Q: What chemical problem does this site pose for an antibody? The target is the anaerobic benzoate catabolism transcriptional regulator from Planctomycetaceae, possibly one domain of it, and the binder is an Fv, a paired heavy and light variable domain.

Target sequence: MNEFAERLRSDRREAGLTVREVAELSGISFSYITKIETGRSGSGVSPEIVTALAKALQRDELEYLYLSGVVPPPLNDLLADGESRSFVRALLASRLKSKGWERLRSALSGSSPTSSGSRTQRKPKSRRKAVA

Starting antibody sequences: VH: EVKLDETGGGLVQPGRPMKLSCVASGFEIEALRMNWVRQSPEKGLEWVAQIQDAADDSETYYSDSVKGRFTISRDDSKSSVYLQMNNLRAEDMGIYYCTSRLNFVAYWGQGTLVTVSA VL: DVVMTQTPLSLPVSLGDQASISCRSSQSLLRKIIIKGLHWYLQKPGQSPKLLIYKVSDRDSGVPDRFSGSGSGTDFTLKISRVEAEDLGVYFCSQDSLGGTTFGGGTKLEIK

In silico complex, binder last:
Amino acid sequence: MNEFAERLRSDRREAGLTVREVAELSGISFSYITKIETGRSGSGVSPEIVTALAKALQRDELEYLYLSGVVPPPLNDLLADGESRSFVRALLASRLKSKGWERLRSALSGSSPTSSGSRTQRKPKSRRKAVA
Amino acid sequence: EVKLDETGGGLVQPGRPMKLSCVASGFEIEALRMNWVRQSPEKGLEWVAQIQDAADDSETYYSDSVKGRFTISRDDSKSSVYLQMNNLRAEDMGIYYCTSRLNFVAYWGQGTLVTVSA
Amino acid sequence: DVVMTQTPLSLPVSLGDQASISCRSSQSLLRKIIIKGLHWYLQKPGQSPKLLIYKVSDRDSGVPDRFSGSGSGTDFTLKISRVEAEDLGVYFCSQDSLGGTTFGGGTKLEIK
């Protein structure tokens, strides 16, 4: 039984759900969920199915994708763009620790832009700022 | 039609055993959690016992009031659930319902009356 | 065990009235289990209980929209916006979030 199969079963049991109840919540057939939990899903589980299972169990979708060995589709999009790819390369080289990750998350949550505030607030123009 | 049908109730003396049966029709119980719930005028509705499906090893659970005296079991090939009740007491008297949830809909049988009288 | 306390025990109404039934649990039912939680049943005379509302606020198939459920934590309410004759009977709340299933004592909805 693989790591994802074990975690899926464990999370389902912790939630007090039967396989059939997970099937109803996720839209995935009962028989296929049984195959996943017993390690009989074949060549792997699609990202769509993994995501649906994570949503049904109210678990972290990225963690489920990681455990299933699947690259999250949004991450593929980051690697397709040159600017994003350069950022990802730098991120991997930085070897951040918890505080470094927290600072990045804070920066991304909208504590920029320069000033703004207003963006924009604005009506005309604007501008605007600069923004860039 | 989805249906649960309880049988086996009747009059029994205190201390004696009785076995209830529940037969499901219109659906398969193989992958379902199955329950017994009883109802009396004094205590209202009380959950009695639960049996899990095979994916969860058919694990059984009992309310404290019946633990050690009652045994829930299932035979999926017969679409049946059973409640073996030993050492019946006056407080066990009531209507016993077999219940399950299928596609988030709770199904209840019509109930079978258990009367415990000296 | 989690104790479920319903009030009132009896609720006399006139047809067309709004009705409100309260259910309080002895422990908080704030859990992230999607299908478990607080449920409401109606039992008409001579019948078995029938599900009305599951997961606090979701109506079962075929249940009219005059029924609504709300609440969280320890306090839950079933409301009937306009009582009809078919709504008369005994209402039970039930929880299955903590430990085994437990039921409230019932509220009888009856004509004044």

A: The site mixes charge with a little grease. Arg9, Arg12, Arg13 and Arg20 bring positive charge, Glu14, Glu21 and Glu24 bring negative charge, and Ala15, Leu17, Val19, Leu25 and Phe30 offer nonpolar surface. A binder has to answer the charges without wasting the small greasy patch. Unprefixed residues here belong to the target; H: and L: mark the antibody's heavy and light chains, each numbered straight along its sequence.

In the starting model, H:Asp56, H:Asp57 and H:Glu59 pair with the arginines, H:Arg33 reaches Glu21 and the backbone of Gly16, and L:Ile33, L:Ile34 and L:Ile35 cover Ala15, Leu17 and Leu25. All the structures and binding changes discussed here are a model's computed predictions; none has been measured.

Q: Take the starting design as the reference. H:Phe104, in CDR-H3, rests against Leu25. What does H:F104Q do?

A: It is expected to make little difference, so the reference stays. The model can't place H:Gln104 with confidence. Phe104 touches only one target residue in this pose, so there may be little to lose.

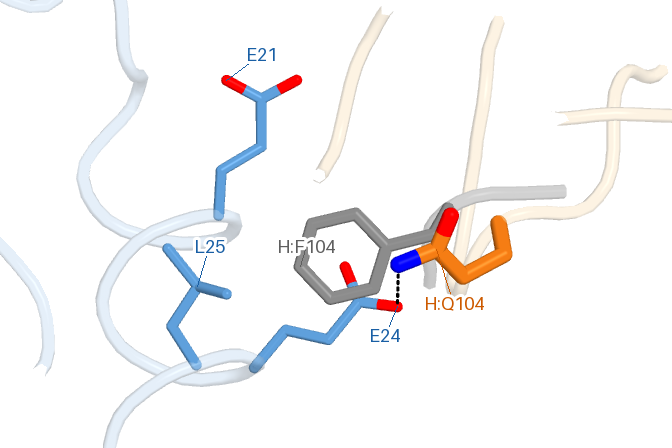
H:F104Q, with the old side chain in gray, the new one in orange and target residues Glu21, Glu24 and Leu25 in blue. Throughout, dashed lines are the polar contacts of just the one model drawn; only those that persist from model to model count as bonds in the text.

Q: The next candidate pairs H:A31I with H:F104P. H:Ala31, in CDR-H1, lies against Arg20 and Phe30, while H:Phe104 still covers Leu25. How does the pair fare?

A: It is expected to hurt, and the reference is unchanged. Neither new side chain is placed reliably. Proline is smaller than phenylalanine and stiffens the backbone, which may contribute, but the two mutations came together and neither can be blamed alone.

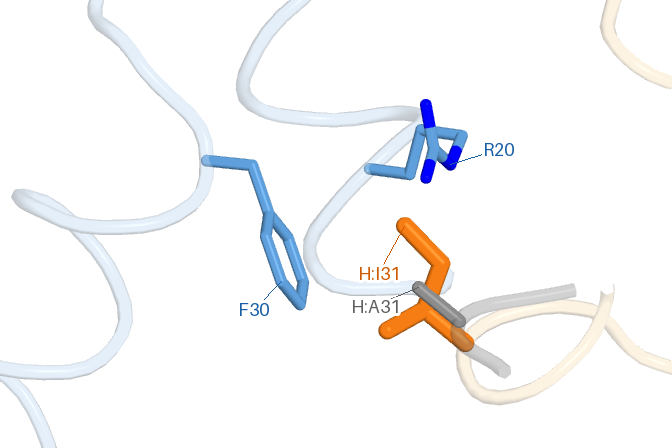
H:A31I laid onto the earlier design's pose, near target residues Arg20 and Phe30.

Q: What if position 104 stays nonpolar but shrinks, as in H:F104V? The old side chain is again the phenylalanine on Leu25.

A: This too is expected to hurt, leaving the starting design as the reference. The position of H:Val104 is uncertain. Valine is smaller and not aromatic, so it may cover Leu25 less well, yet glutamine also gave up that contact at little predicted cost. The contacts don't fully explain the difference.

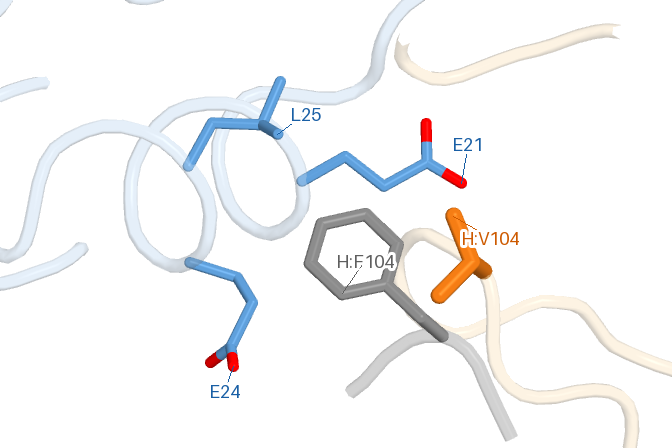
H:F104V laid onto the earlier design's pose, with target residues Glu21, Glu24 and Leu25.

Q: Now the light chain. L:Lys36, in CDR-L1, only grazes Ala15 and Gly16. What follows from L:K36F?

A: It is expected to help by a large margin, and it becomes the new reference. L:Phe36 settles against Leu17 and Leu25, probably because a nonpolar aromatic ring suits two leucines better than a charged lysine does.

The whole pose moves as well. L:Leu98 gains contact with Arg13, while H:Leu32 leaves Arg20, H:Arg33 loses its salt bridge with Glu21 and L:Ile34 leaves Leu25. The predicted gain therefore comes despite several losses.

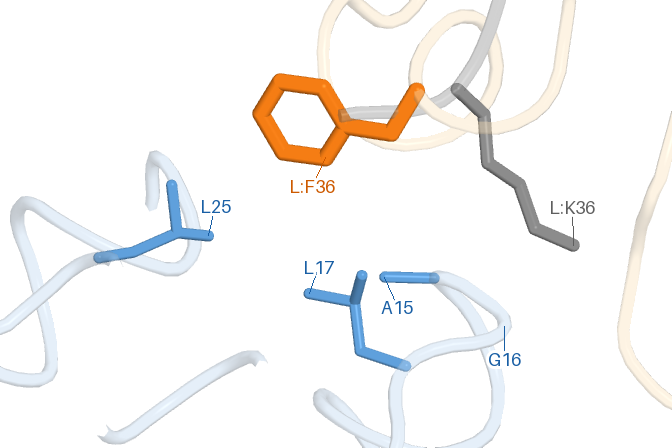
L:K36F, with target residues Ala15, Gly16, Leu17 and Leu25.

Q: With L:Phe36 in place, consider its neighbor L:Ile33, which sits on Ala15. What does L:I33Y do?

A: It is expected to hurt, so the L:Phe36 design remains the reference. L:Tyr33 leaves Ala15 and has only a slight contact with Gln58. Its bulk may not suit the small alanine. New contacts appear elsewhere, from H:Leu102 to Arg20 and from L:Lys32 to Glu14, the latter including a salt bridge, but they don't appear to compensate.

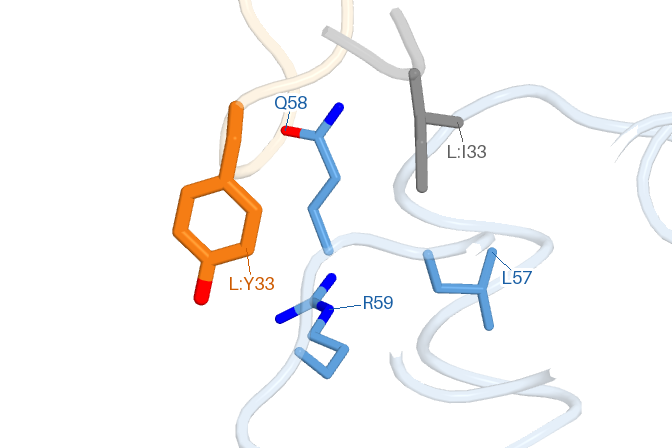
L:I33Y, with the old binder laid onto the new pose, near target residues Leu57, Gln58 and Arg59.

Q: The same position comes up again in a double candidate, H:F104K with L:I33F. In this reference H:Phe104 covers more than before: Leu17, Glu21, Glu24 and Leu25. L:Ile33 is still on Ala15. Does the pair do better?

A: No, it is expected to hurt, and the reference is kept. H:Lys104 finds no lasting contact, even with two glutamates nearby, and L:Phe33 lies against Arg59 instead of Ala15. H:Leu102 again gains Arg20. Losing the aromatic ring from the leucines is a plausible cost, but the separate shares of the two mutations are unknown.

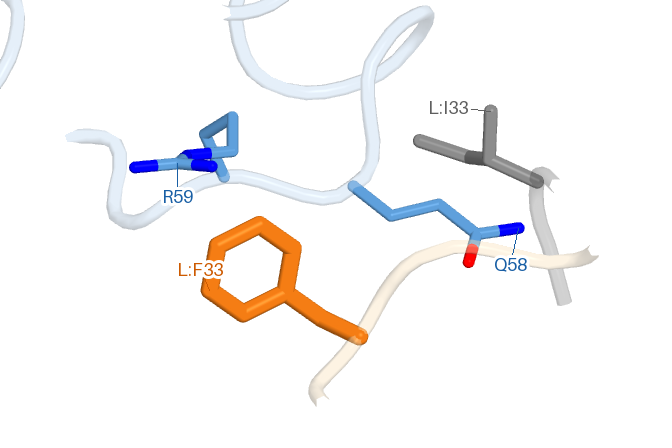
L:I33F, with the old binder laid onto the new pose, near target residues Gln58 and Arg59.

Q: H:Arg101, in CDR-H3, forms a salt bridge with Glu21, and its side chain hydrogen-bonds to the backbone of Gly16. What happens with H:R101Y?

A: The mutation is expected to hurt; the reference does not change. H:Tyr101 keeps only a faint contact with Glu21. The likely reason is charge, since neutral tyrosine cannot replace arginine's salt bridge.

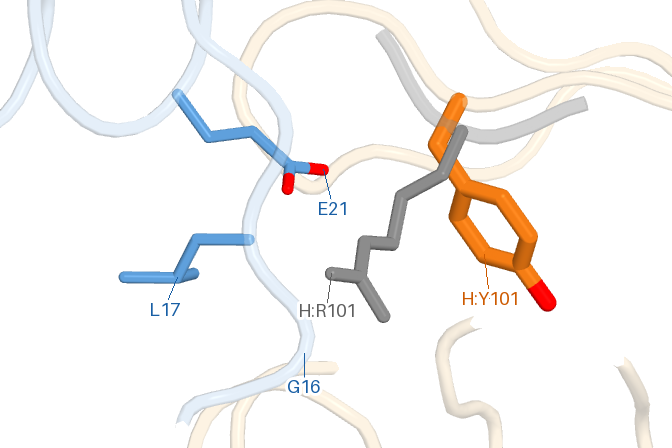
H:R101Y, with target residues Gly16, Leu17 and Glu21.

Q: H:Asp56, in CDR-H2, forms salt bridges with Arg9, Arg12 and Arg13. H:D56E keeps the negative charge and lengthens the side chain. Is that tolerated?

A: Apparently not: it is expected to hurt badly, and the reference stands. The model has no reliable placement for H:Glu56. Because the charge is the same, the extra length may be what fails to fit, though the contacts don't show how.

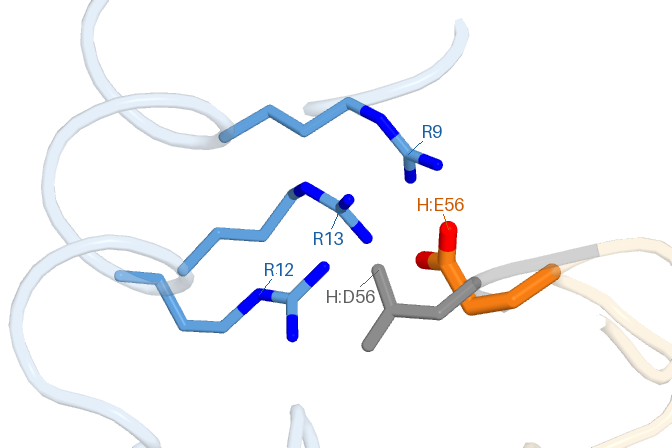
H:D56E laid onto the earlier design's pose, with target residues Arg9, Arg12 and Arg13.

Q: Next is H:A31S/N103D. H:Ala31 touches Arg20, and H:Asn103, in CDR-H3, touches Glu24. What does the combination do?

A: It is expected to help, and this design takes over as the reference, with L:Phe36 retained. H:Ser31 still touches Arg20 and now hydrogen-bonds to it. H:Asp103 forms a salt bridge with Arg20, but also sits near Glu24, which carries the same charge. H:Ala55 picks up contact with Val19.

Both new side chains offer polar or charged partners to an arginine, a likely source of the gain. How it divides between them is not shown.

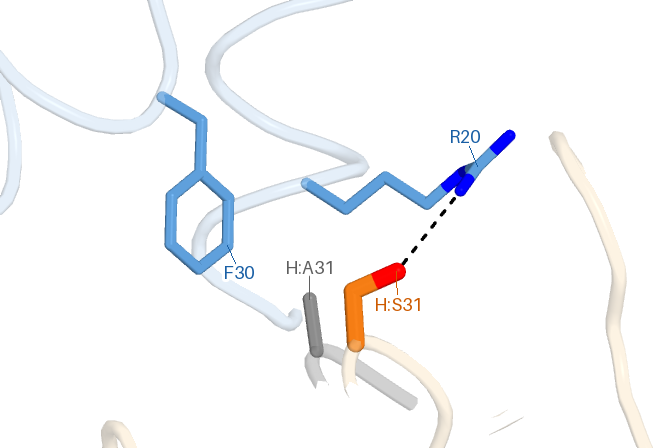
H:A31S, with target residues Arg20 and Phe30.

Q: In this new reference H:Phe104 still spans Leu17, Glu21, Glu24 and Leu25. What does H:F104H do?

A: It is expected to hurt badly, so the reference remains in place. H:His104 holds no steady contact, and the pose shifts. H:Arg101 loses both Gly16 and Glu21, and H:Asp103 loses Arg20; L:Phe36 gains only Glu21. Histidine is aromatic too, but smaller and more polar, which may suit the leucines less.

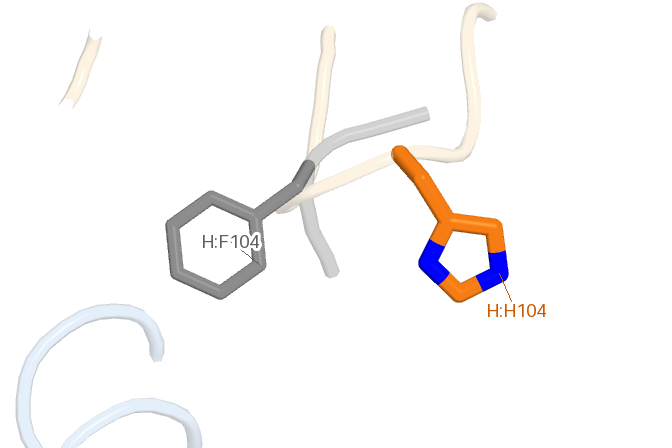
H:F104H, with the old binder laid onto the new pose; no target residue is close enough to be drawn.

Q: L:Leu98, in CDR-L3, lies against Arg13. L:L98I swaps one nonpolar side chain for another of equal size. Does it matter?

A: Yes, it is expected to hurt, and the reference holds. L:Ile98 makes no stable contact, and the pose shifts: H:Arg101 loses its bond to the Gly16 backbone and L:Phe36 leaves Leu25. Size and polarity are alike, so the different branching is the likelier cause.

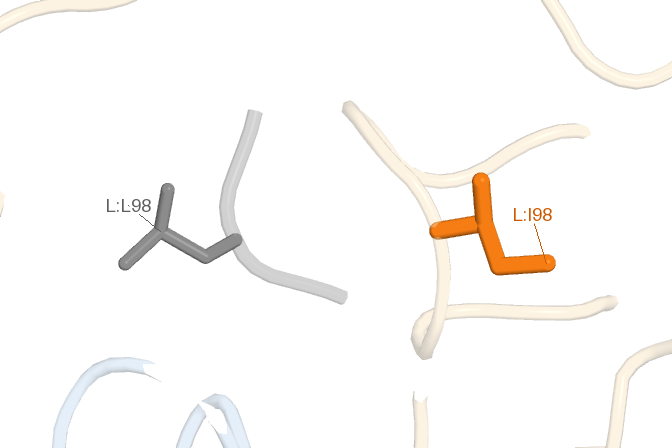
L:L98I, with the old binder laid onto the new pose; no target residue is close enough to be drawn.

Q: What about H:R33I/F104D? The side chain of H:Arg33, in CDR-H1, hydrogen-bonds to the backbone of Gly16, and H:Phe104 has its wide contact with the leucines and glutamates.

A: The pair is expected to hurt badly; the reference carries on unchanged. Neither replacement is placed with confidence. Isoleucine cannot form the side-chain hydrogen bond, and aspartate would bring negative charge toward Glu21 and Glu24. Either could matter, and the result doesn't separate them.

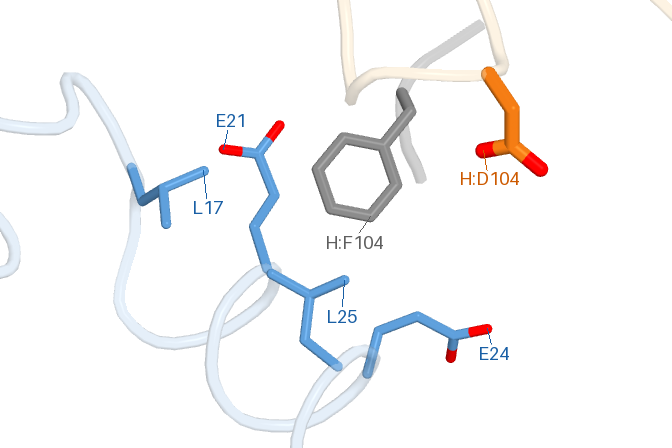
H:F104D laid onto the earlier design's pose, with target residues Leu17, Glu21, Glu24 and Leu25.

Q: L:Arg31, in CDR-L1, has only a marginal contact with Glu14. Does L:R31Q change anything?

A: It is expected to be roughly neutral, and the reference is retained. L:Gln31 has no lasting contact with the target. The original contact was so slight that losing it probably costs little.

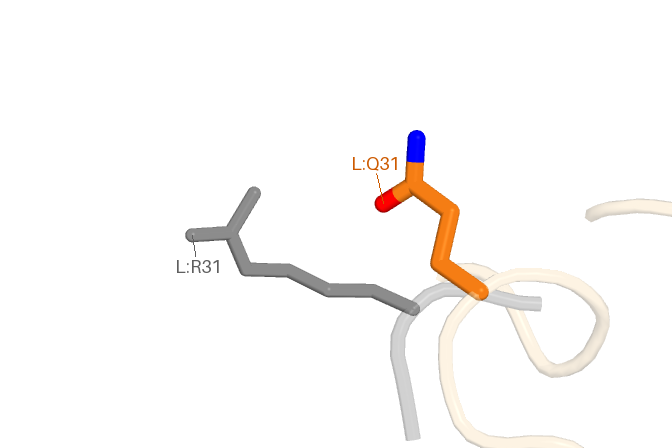
L:R31Q; no target residue is close enough to be drawn.

Q: H:Asp103 pairs with Arg20 but sits close to like-charged Glu24. What does H:D103S do?

A: It is expected to leave binding about the same, so H:Asp103 stays in the reference. H:Ser103 gives up the salt bridge and hydrogen-bonds to Glu24 instead. L:Phe36 gains Ala15, while H:Phe104 loses Glu24. Losing an attraction and a repulsion together may roughly balance out.

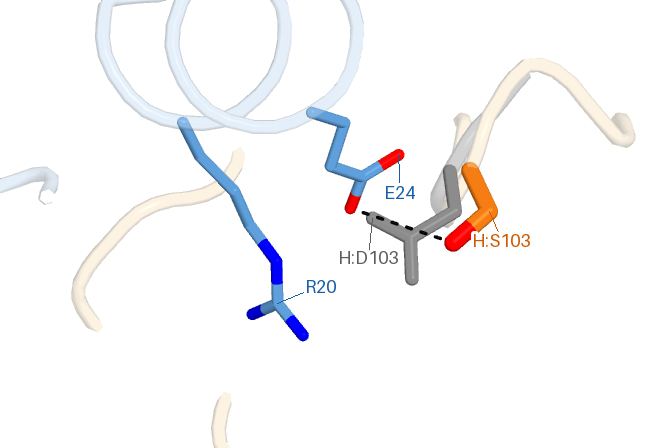
H:D103S, with target residues Arg20 and Glu24.

Q: Then H:D56R/L98G, the second mutation being in the light chain. H:Asp56 holds Arg9, Arg12 and Arg13, and L:Leu98 lies on Arg13. What is the prediction?

A: It is expected to hurt badly, with no change of reference. Neither H:Arg56 nor L:Gly98 has a dependable position. Arginine puts positive charge where three arginines had a negative partner, so repulsion is a likely factor. Glycine also removes the leucine side chain, and the two effects can't be told apart.

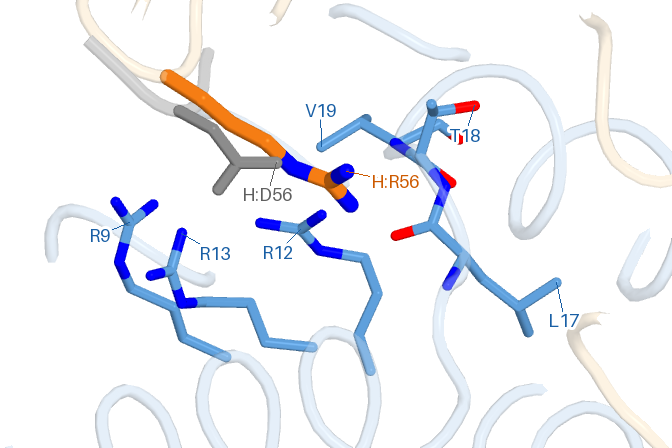
H:D56R laid onto the earlier design's pose, with target residues Arg9, Arg12, Arg13, Leu17, Thr18 and Val19.

Q: H:Leu32, in CDR-H1, lies against Arg20 beside H:Ser31. What does H:L32P do?

A: It is expected to hurt badly, and the reference stays as it is. H:Pro32 has no steady contact, and the pose shifts. H:Ser31 loses both its hydrogen bond and its contact with Arg20, while H:Ile29 moves onto that arginine. Proline restricts the backbone, which may disturb the loop.

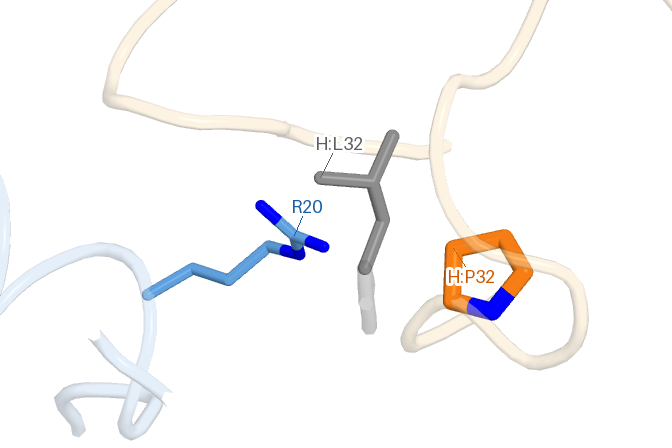
H:L32P, with target residue Arg20.

Q: Which design is best overall, then?

A: The reference that stands at the end: the starting antibody with L:K36F, H:A31S and H:N103D. It is expected to bind far better than the start, though its modelled interface is only moderately confident.

Final antibody sequences: VH: EVKLDETGGGLVQPGRPMKLSCVASGFEIESLRMNWVRQSPEKGLEWVAQIQDAADDSETYYSDSVKGRFTISRDDSKSSVYLQMNNLRAEDMGIYYCTSRLDFVAYWGQGTLVTVSA VL: DVVMTQTPLSLPVSLGDQASISCRSSQSLLRKIIIFGLHWYLQKPGQSPKLLIYKVSDRDSGVPDRFSGSGSGTDFTLKISRVEAEDLGVYFCSQDSLGGTTFGGGTKLEIK

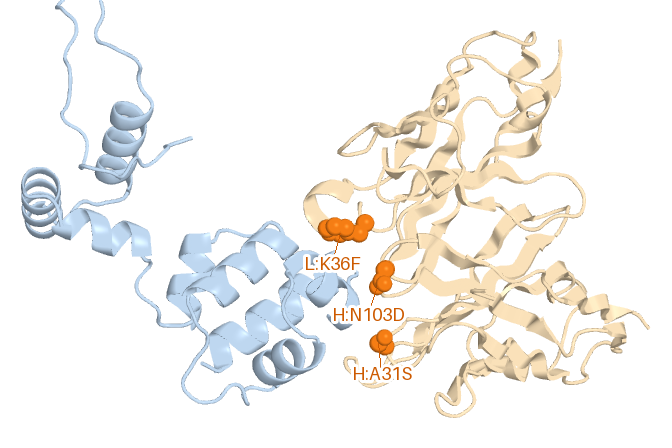
The whole final complex, with the target in pale blue, the binder in pale orange and the side chains that differ from the start as orange spheres.

Q: What does this target want from a binder?

A: The predictions favor a nonpolar center framed by well-matched charges. At L:36, phenylalanine on Leu17 and Leu25 is the clearest gain, and it was tested alone. H:104 also favors phenylalanine: valine and histidine are each expected to hurt alone, as are the pairs containing proline, lysine or aspartate. Glutamine looked neutral, but only in the starting pose, where the contact was thinner.

Toward Arg9, Arg12 and Arg13, H:56 favors aspartate specifically. Even glutamate is predicted to be costly, and arginine appears in a pair that fares badly. H:Asp57 and H:Glu59 also pair with these arginines, but were never varied. On the other side, H:101 favors arginine for Glu21 and Gly16. H:Arg33 also reaches Gly16, though its only replacement came in a pair.

Around Arg20, H:Ser31 and H:Asp103 together are expected to help. Serine at H:103 does about as well as aspartate, so that salt bridge seems dispensable. H:32 favors leucine over proline.

At the light-chain edge, L:33 favors isoleucine over tyrosine, and phenylalanine did no better in its pair. L:98 favors leucine over isoleucine, while L:31 tolerates glutamine. The things to avoid are positive charge facing the arginines, small or polar replacements for H:Phe104 in the final pose, and the assumption that a similar side chain is a safe one.